# Fitting an antibody to a sulfur carrier protein

A glutamate, flanked by an asparagine and a tyrosine, sits in a loop of the bacterial molybdopterin synthase sulfur carrier subunit. That protein is our target, and the binder is an antibody Fv. All structures and binding effects here are computed, not measured.

The target: MKLNVLLFGVTKEIIGESPQQIEIQGETVKDLRDHLLNNYSKLSGLNSLMIAVNNEYAENDLQLKESDEIALIPPVSGG

The starting antibody: VH: EVKLVESGGGLVKPGGSLKLSCTASGIDVSETKMSWVRQIPEKRLEWVASIRRKNKLYYPDSVKGRFTISRDNVRNILYLQMSSLRSEDTALYYCARGFKLDYWGQGTLVTVSS VL: DIVMTQAAFSNPVTLGTSASISCRSTKSLLDDEGYIHLYWYLQKPGQSPQLLIYQLSYRYSGVPDRFSSSGSGTDFTLRISRVEAEDVGVYYCAQVKENRYTFGGGTKLEIK

This is the structural model for those sequences.
């Protein structure tokens, strides 16, 4: 499935310009997270990576739609 | 474009009940966190309810057991059912979108007075 | 419960100069994953609150880069460089923990 993903902070340096179209094999937030970590190894250096879907933080089991607004939010400070 | 319009406010006596509505367009209320936040005139903002995906509900102790947040996903309307109202519940009530509270309606006024 | 504290007024500022608005929490807002769940809102006269900053320092879409936010686990500052007339209003900090929001009392920014 093809997803439109908003990138913030260091994720723009690791992945590219925001927004980014990302094609994944699968349909869940976990599938997206796994795809990102497999294709952009520098993301594993982050303490965590928060994924928001439609203005709500998303759990790994959430089903995605191609129309979803997806954002990658890395930690910025204090951590 | 996102638009949130609150309605259903008014004057009510202590101990009474009132149901507020928030009519949404440009978003799907079933797919995002939705919240009610109230503002006492010239004073603090106070969060009073949230609903998340899978109908997970959250309330502060000040309204727990008296207020119920719900939504009609077909009509795209968020509700706040208030009961056992007290004078300290007098406020302007906003609905707000998302975990960031990034979009707010204009509010509906609830006045609880004898 | 986490209490968010702000002074009710900032010192009046001259247009084009910088302003700072402070916010303090009674507990650290830093979570185990390295996020600080601090938010800033502006309420202009007669309007609903509008989001400026989320997650400590991310500017919301359309917010000018003259707004910035920084802080540690309990002490936070919103900085406005080159203050403009449209910046007048009340600035609220807020925190979110376990899906529960708490707002500061607001700080009124005034132009002299």
């Amino acid at each position: 499935m093809k997803l439109n993903v908003l990138l913030f902070g260091v994720t723009k340096e690791i992945i590219g310009e925001s927004p980014q179209q990302i094609e994944i094999q699968g349909e869940t937030v976990k599938d997206l997270r796994d795809h990102l970590l497999n294709n952009y190894s520098k993301l594993s250096g982050l303490n965590s990576l928060m994924i928001a879907v439609n203005n709500e933080y998303a759990e790994n089991d959430l089903q995605l739609k191609e129309s979803d607004e997806i954002a990658l939010i890395p930690p910025v400070s204090g951590g | 474009e996102v638009k949130l319009v609150e309605s259903g406010g008014g004057l009510v006596k202590p101990g009474g009940s009132l149901k507020l509505s928030c009519t949404a367009s440009g978003i799907d209320v079933s797919e995002t966190k939705m919240s009610w936040v109230r503002q006492i005139p010239e004073k603090r903002l106070e969060w009073v309810a949230s609903i998340r995906r899978k109908n997970k509900l959250y309330y502060p102790d000040s309204v727990k057991g008296r207020f119920t947040i719900s939504r009609d996903n077909v009509r795209n309307i968020l509700y706040l059912q208030m009961s056992s109202l007290r004078s300290e519940d007098t406020a302007l009530y906003y609905c707000a979108r998302g975990f960031k509270l990034d979009y707010w309606g204009q509010g509906t006024l609830v006045t609880v007075s004898s | 419960d986490i209490v968010m504290t702000q002074a009710a007024f900032s010192n009046p500022v001259t247009l084009g100069t910088s302003a700072s608005i402070s916010c303090r929490s009674t507990k650290s807002l830093l979570d185990d994953e390295g996020y600080i769940h601090l938010y800033w809102y502006l309420q202009k006269p007669g309007q609903s609150p509008q989001l400026l900053i989320y997650q400590l320092s991310y500017r919301y879409s359309g917010v000018p880069d003259r707004f910035s936010s920084s802080g540690s686990g309990t002490d936070f500052t919103l900085r406005i460089s080159r203050v403009e007339a449209e910046d007048v209003g009340v600035y609220y900090c807020a925190q979110v923990k376990e899906n529960r929001y708490t707002f500061g009392g607001g700080t009124k920014l005034e132009i002299k």

Numbering runs sequentially along each chain. Each candidate is built on the incumbent, the best design so far, and compared with it.

## 1. Heavy-chain F99->V

Heavy-chain F99, in CDR-H3, lies against target A52, N55, E56 and Y57 and shares a backbone hydrogen bond with N55. Does valine favour or disfavour the predicted complex?

It strongly disfavours it. No reliable pose emerges, probably because valine cannot cover the ring's footprint.

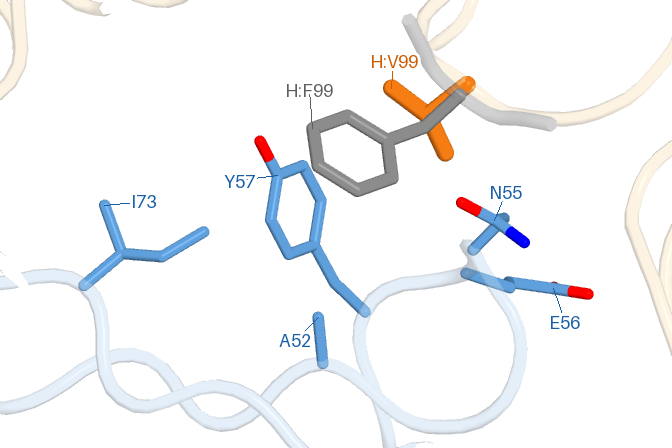
Heavy-chain F99->V near target N55, E56 and Y57, with the old side chain gray, the new one orange and target residues blue. In every panel, a dashed line is a polar contact in that particular model; some don't hold up in repeat predictions, and the text doesn't count them.

## 2. Light-chain L30->M and Y35->L

In CDR-L1, L30 grazes target S77, while Y35 rests on target M50, I73, P74 and P75 and hydrogen-bonds to the M50 and I73 backbones. Is this candidate a predicted downgrade?

Yes, a large one, with no dependable pose. Losing the tyrosine's ring and hydroxyl is the likelier cause, though neither substitution is isolated.

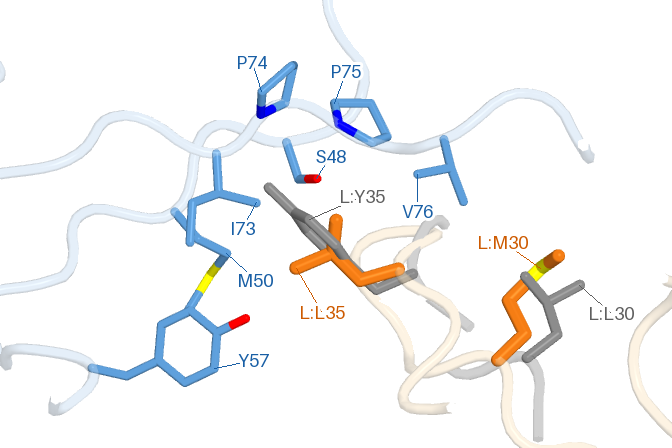
Light-chain L30->M and Y35->L near target M50, I73 and P74.

## 3. Heavy-chain T32->P and R53->K

Heavy-chain T32 hydrogen-bonds to the backbone of target N54 and N55. Heavy-chain R53 bonds to the backbone of target V53, E56 and Y57, contacts L62 and salt-bridges E56. How does the modelled interaction change?

It is diminished, and the pose becomes uncertain. Both substitutions remove hydrogen-bonding groups, so either could be responsible.

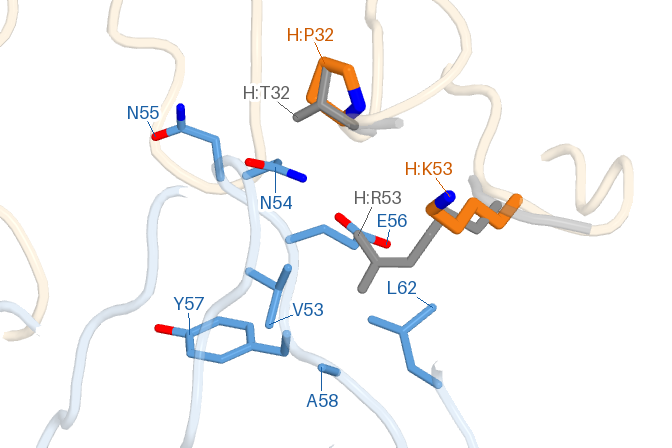
Heavy-chain T32->P and R53->K beside target V53 through A58.

## 4. Light-chain E33->Q

Light-chain E33 leans on target S48 and bonds through its own backbone to target N47 and S48. Is predicted binding diminished by glutamine?

No, it is about the same. Glutamine keeps those contacts, suggesting the charge is dispensable. The incumbent stays.

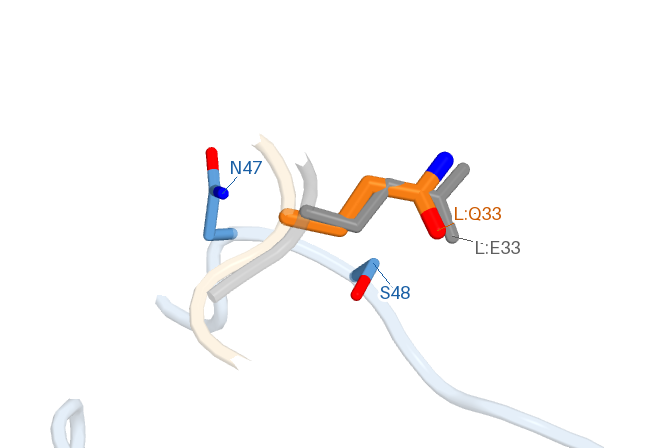
Light-chain E33->Q beside target N47 and S48.

## 5. Heavy-chain R53->K

Here only the CDR-H2 arginine that grips the backbone around target E56 changes. Does lysine favour or disfavour the computed complex?

It heavily disfavours it, and no pose is trustworthy. Positive charge alone seems insufficient: arginine's broad guanidinium can span backbone oxygens that lysine's amine cannot. Why candidate 3 suffers less is unexplained.

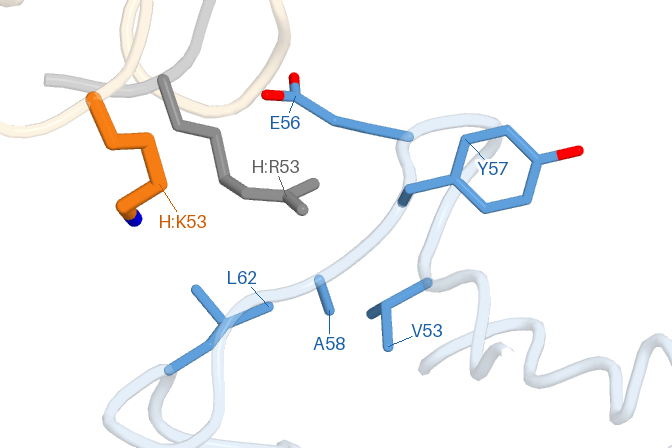
Heavy-chain R53->K near target V53, E56, Y57 and L62.

## 6. Light-chain L30->Q

Light-chain L30 only brushes target S77. Should we expect glutamine to be a downgrade?

No, essentially a lateral move, and it is not kept. Glutamine finds no lasting contact, and light-chain E33 and Y58 loosen on target S48 and P74. This tolerance points further toward Y35->L as the trouble in candidate 2.

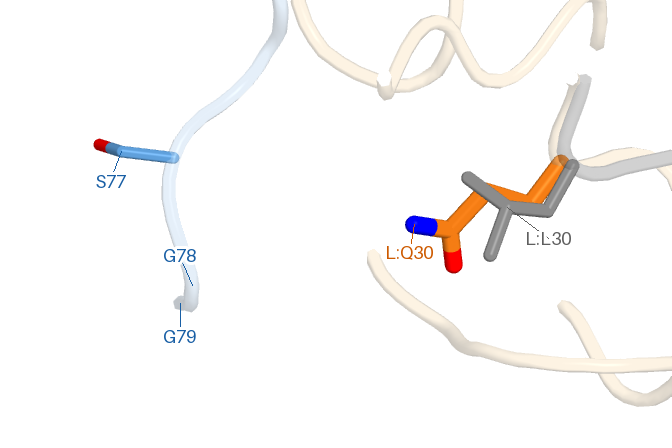
Light-chain L30->Q near target S77, G78 and G79.

## 7. Heavy-chain F99->L and light-chain Y58->W

Heavy-chain F99 covers the target's N55–Y57 stretch. Light-chain Y58, in CDR-L2, contacts target F8, I73 and P74 and bonds to the P74 backbone. What happens to the predicted interaction?

It is greatly diminished, leaving no credible pose. Leucine lacks the flat ring, and tryptophan adds bulk without a hydroxyl. Either may be at fault.

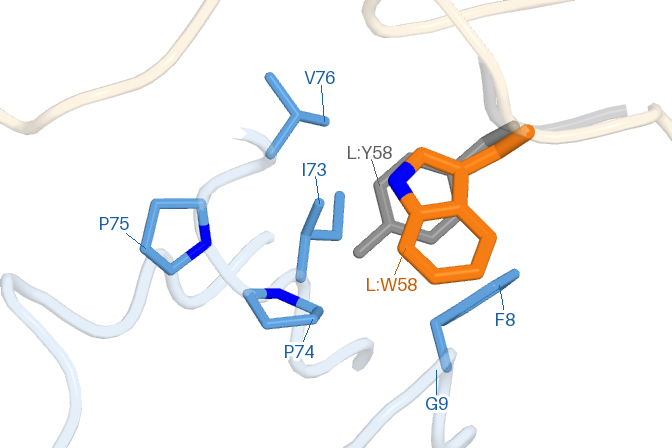
Light-chain Y58->W near target F8, I73 and P74.

## 8. Light-chain E33->K and S57->L

Light-chain E33 meets target N47 and S48, while light-chain S57 scarcely reaches target V76. Is modelled binding diminished?

No, it is enhanced, and this becomes the incumbent. The lysine holds S48 but lets go of N47, and the leucine settles against V76. Light-chain H37 and Y54 also pick up target M50 and F8. Added hydrophobic contact is a plausible reason, but the substitutions share the credit.

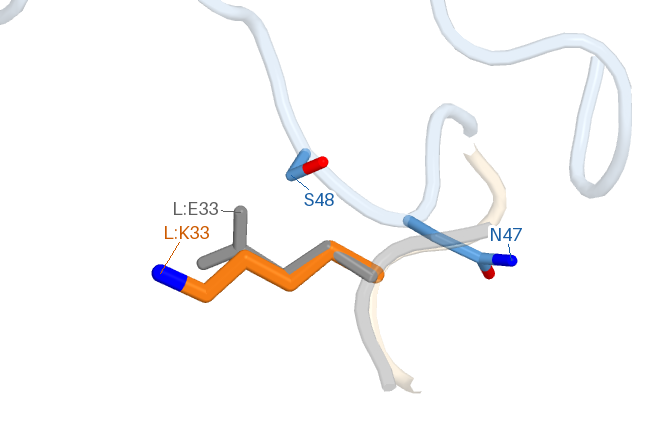
Light-chain E33->K beside target N47 and S48.

## 9. Heavy-chain K54->N

Heavy-chain K54, in CDR-H2, forms a salt bridge with target D61. Does asparagine favour or disfavour the predicted complex?

It favours it, and the substitution carries forward. Asparagine has no stable target contact, heavy-chain R53 loses its salt bridge to target E56, and light-chain H37 leaves target M50. The contacts do not explain the gain.

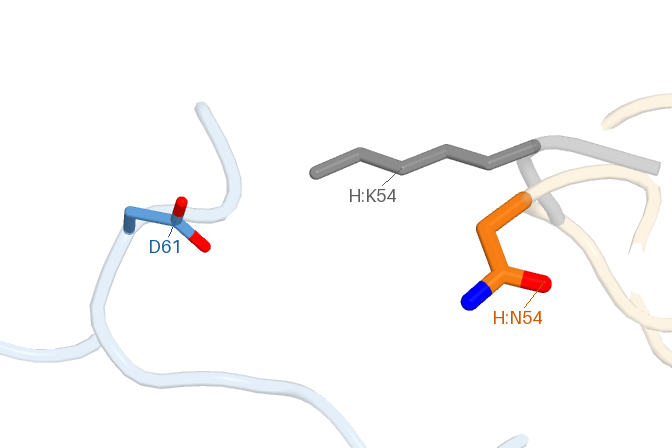
Heavy-chain K54->N near target D61.

## 10. Heavy-chain E31->D and light-chain Y35->F

Heavy-chain E31 hydrogen-bonds to target N54 and salt-bridges K65, close to the like-charged D68. Light-chain Y35 bonds to the backbone of target M50 and I73. Is this a computed downgrade?

Yes, a plain one. Aspartate keeps the salt bridge but merely touches N54. Phenylalanine still lies on M50, P74 and P75, and adds target S48, but loses I73 and the backbone bonds. Lost hydrogen bonds at either site may account for the drop.

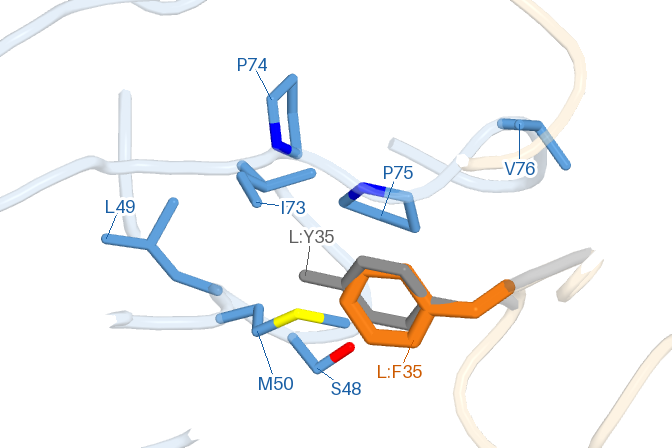
Light-chain Y35->F near target S48, M50, I73 and P74.

## 11. Heavy-chain R97->Y and light-chain Y54->R

Heavy-chain R97 skims target N55, and light-chain Y54, a framework residue, rests on target F8. How is the modelled interaction altered?

It is sharply diminished. The new tyrosine presses on N55 and the arginine still meets F8. Heavy-chain D102 gains a bond to N55, while heavy-chain K33 stops packing against target E56. These shifts hardly explain the loss, though arginine may suit the hydrophobic F8 poorly.

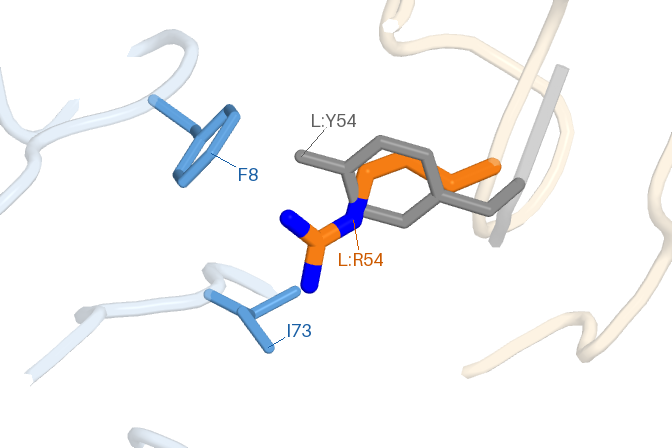
Light-chain Y54->R near target F8 and I73.

## 12. Light-chain Y39->F and V96->E

Light-chain Y39 just reaches target Y57, and V96, in CDR-L3, has no consistent target contact. Is predicted binding diminished?

No, it is enhanced, giving a new incumbent. Phenylalanine makes no steady contact and glutamate only grazes Y57. However, light-chain H37 now hydrogen-bonds to target Y57, light-chain K33 bonds to target N47, and light-chain Y58 contacts target I73. The pair may help by repositioning its neighbours.

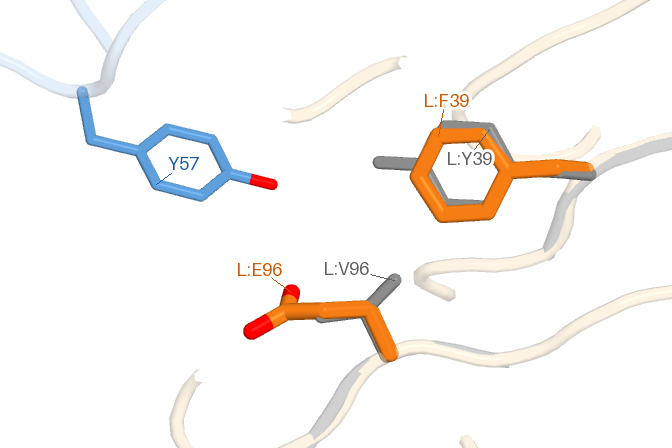
Light-chain Y39->F and V96->E near target Y57.

## 13. Heavy-chain K56->R

Heavy-chain K56 salt-bridges target E59 in the starting design but has no steady partner in the incumbent. Does arginine favour or disfavour the computed complex?

Neither, essentially. Arginine also finds no partner, which probably explains the indifference. The incumbent stays.

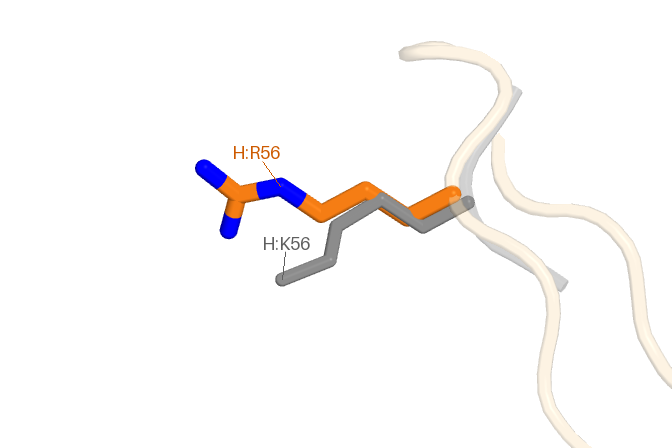
Heavy-chain K56->R, with no target residue close enough to draw.

## 14. Heavy-chain N54->K and light-chain Y35->F

Heavy-chain N54 has no lasting target contact, while light-chain Y35 bonds to the backbone of target M50 and I73. Is this candidate an expected downgrade?

Yes. Lysine restores the salt bridge to target D61, but phenylalanine again gives up the backbone bonds, and light-chain L56 and Y58 slip off target V76 and P74. Candidates 9 and 10 suggest both substitutions could contribute.

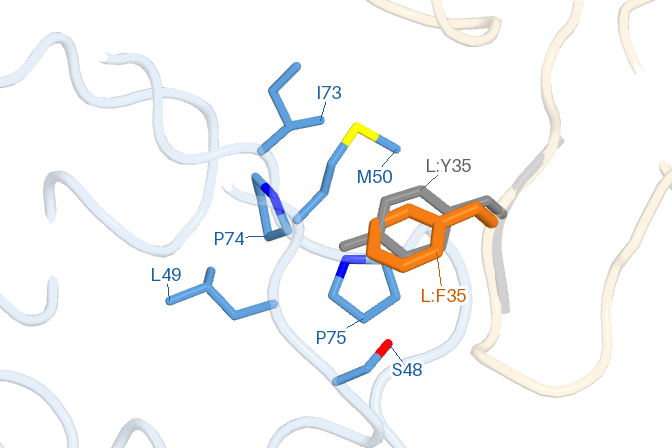
Light-chain Y35->F near target L49, M50, I73 and P75.

## 15. Heavy-chain T32->K

Heavy-chain T32, in CDR-H1, bonds to the backbone of target N54 and N55. How does lysine alter the predicted interaction?

It diminishes it severely, and no convincing pose remains. A small hydroxyl-bearing side chain seems to fit here, which neither lysine nor the earlier proline supplies.

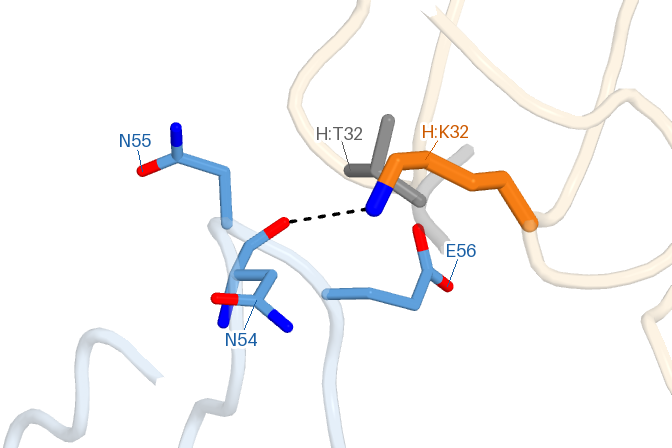
Heavy-chain T32->K beside target N54, N55 and E56.

## 16. Light-chain G34->R and Y35->P

Light-chain G34 shares a backbone hydrogen bond with target V76, and its neighbour Y35 covers target M50, I73, P74 and P75. Is computed binding diminished?

Yes, greatly. Arginine only brushes target S48 and M50, proline keeps just M50 and I73, and both positions lose their hydrogen bonds, as does light-chain K33. Swapping out flexible glycine and inserting rigid proline may distort CDR-L1.

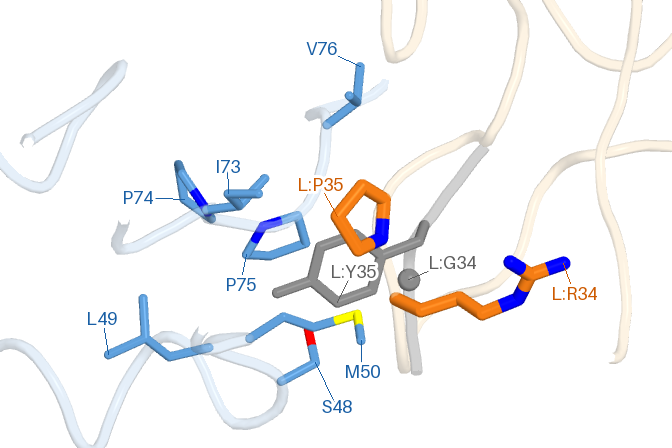
Light-chain G34->R and Y35->P near target M50, I73 and V76.

## What the predictions favour

Candidate 12 is the overall best, carrying heavy-chain K54->N and light-chain E33->K, Y39->F, S57->L and V96->E. It is predicted to bind far better than the start, with moderate confidence in its interface.

The final antibody: VH: EVKLVESGGGLVKPGGSLKLSCTASGIDVSETKMSWVRQIPEKRLEWVASIRRNNKLYYPDSVKGRFTISRDNVRNILYLQMSSLRSEDTALYYCARGFKLDYWGQGTLVTVSS VL: DIVMTQAAFSNPVTLGTSASISCRSTKSLLDDKGYIHLFWYLQKPGQSPQLLIYQLLYRYSGVPDRFSSSGSGTDFTLRISRVEAEDVGVYYCAQEKENRYTFGGGTKLEIK

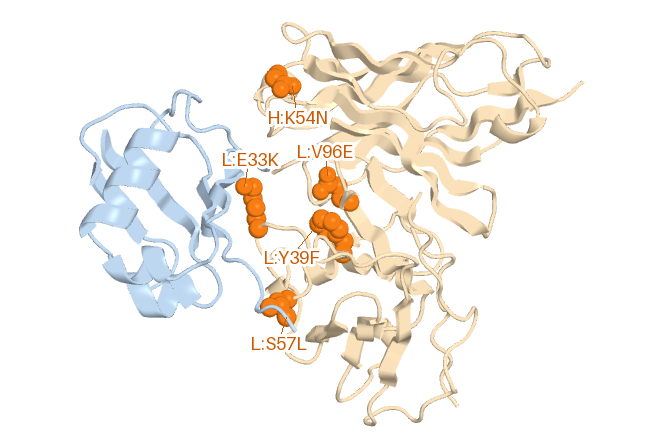
The final complex, with the target pale blue, the binder pale orange and substituted side chains as orange spheres.

Along the target's V53–Y57 stretch, the predictions favour backbone hydrogen bonds from a compact heavy-chain T32 and the guanidinium of heavy-chain R53, alongside the aromatic heavy-chain F99.

Across target F8, M50 and I73–V76, they favour rings and hydrophobic side chains. Light-chain Y35 supplies both a ring and a hydroxyl, and every candidate replacing it fares worse, though always with another substitution. The best design also keeps light-chain G34, Y54 and Y58 and places leucines against target V76.

Light-chain 30 and 33 and heavy-chain 56 appear more tolerant, and the salt bridge to target D61 seems unnecessary. The predictions argue against shrinking the aromatic anchors or trading backbone hydrogen bonds for charge alone.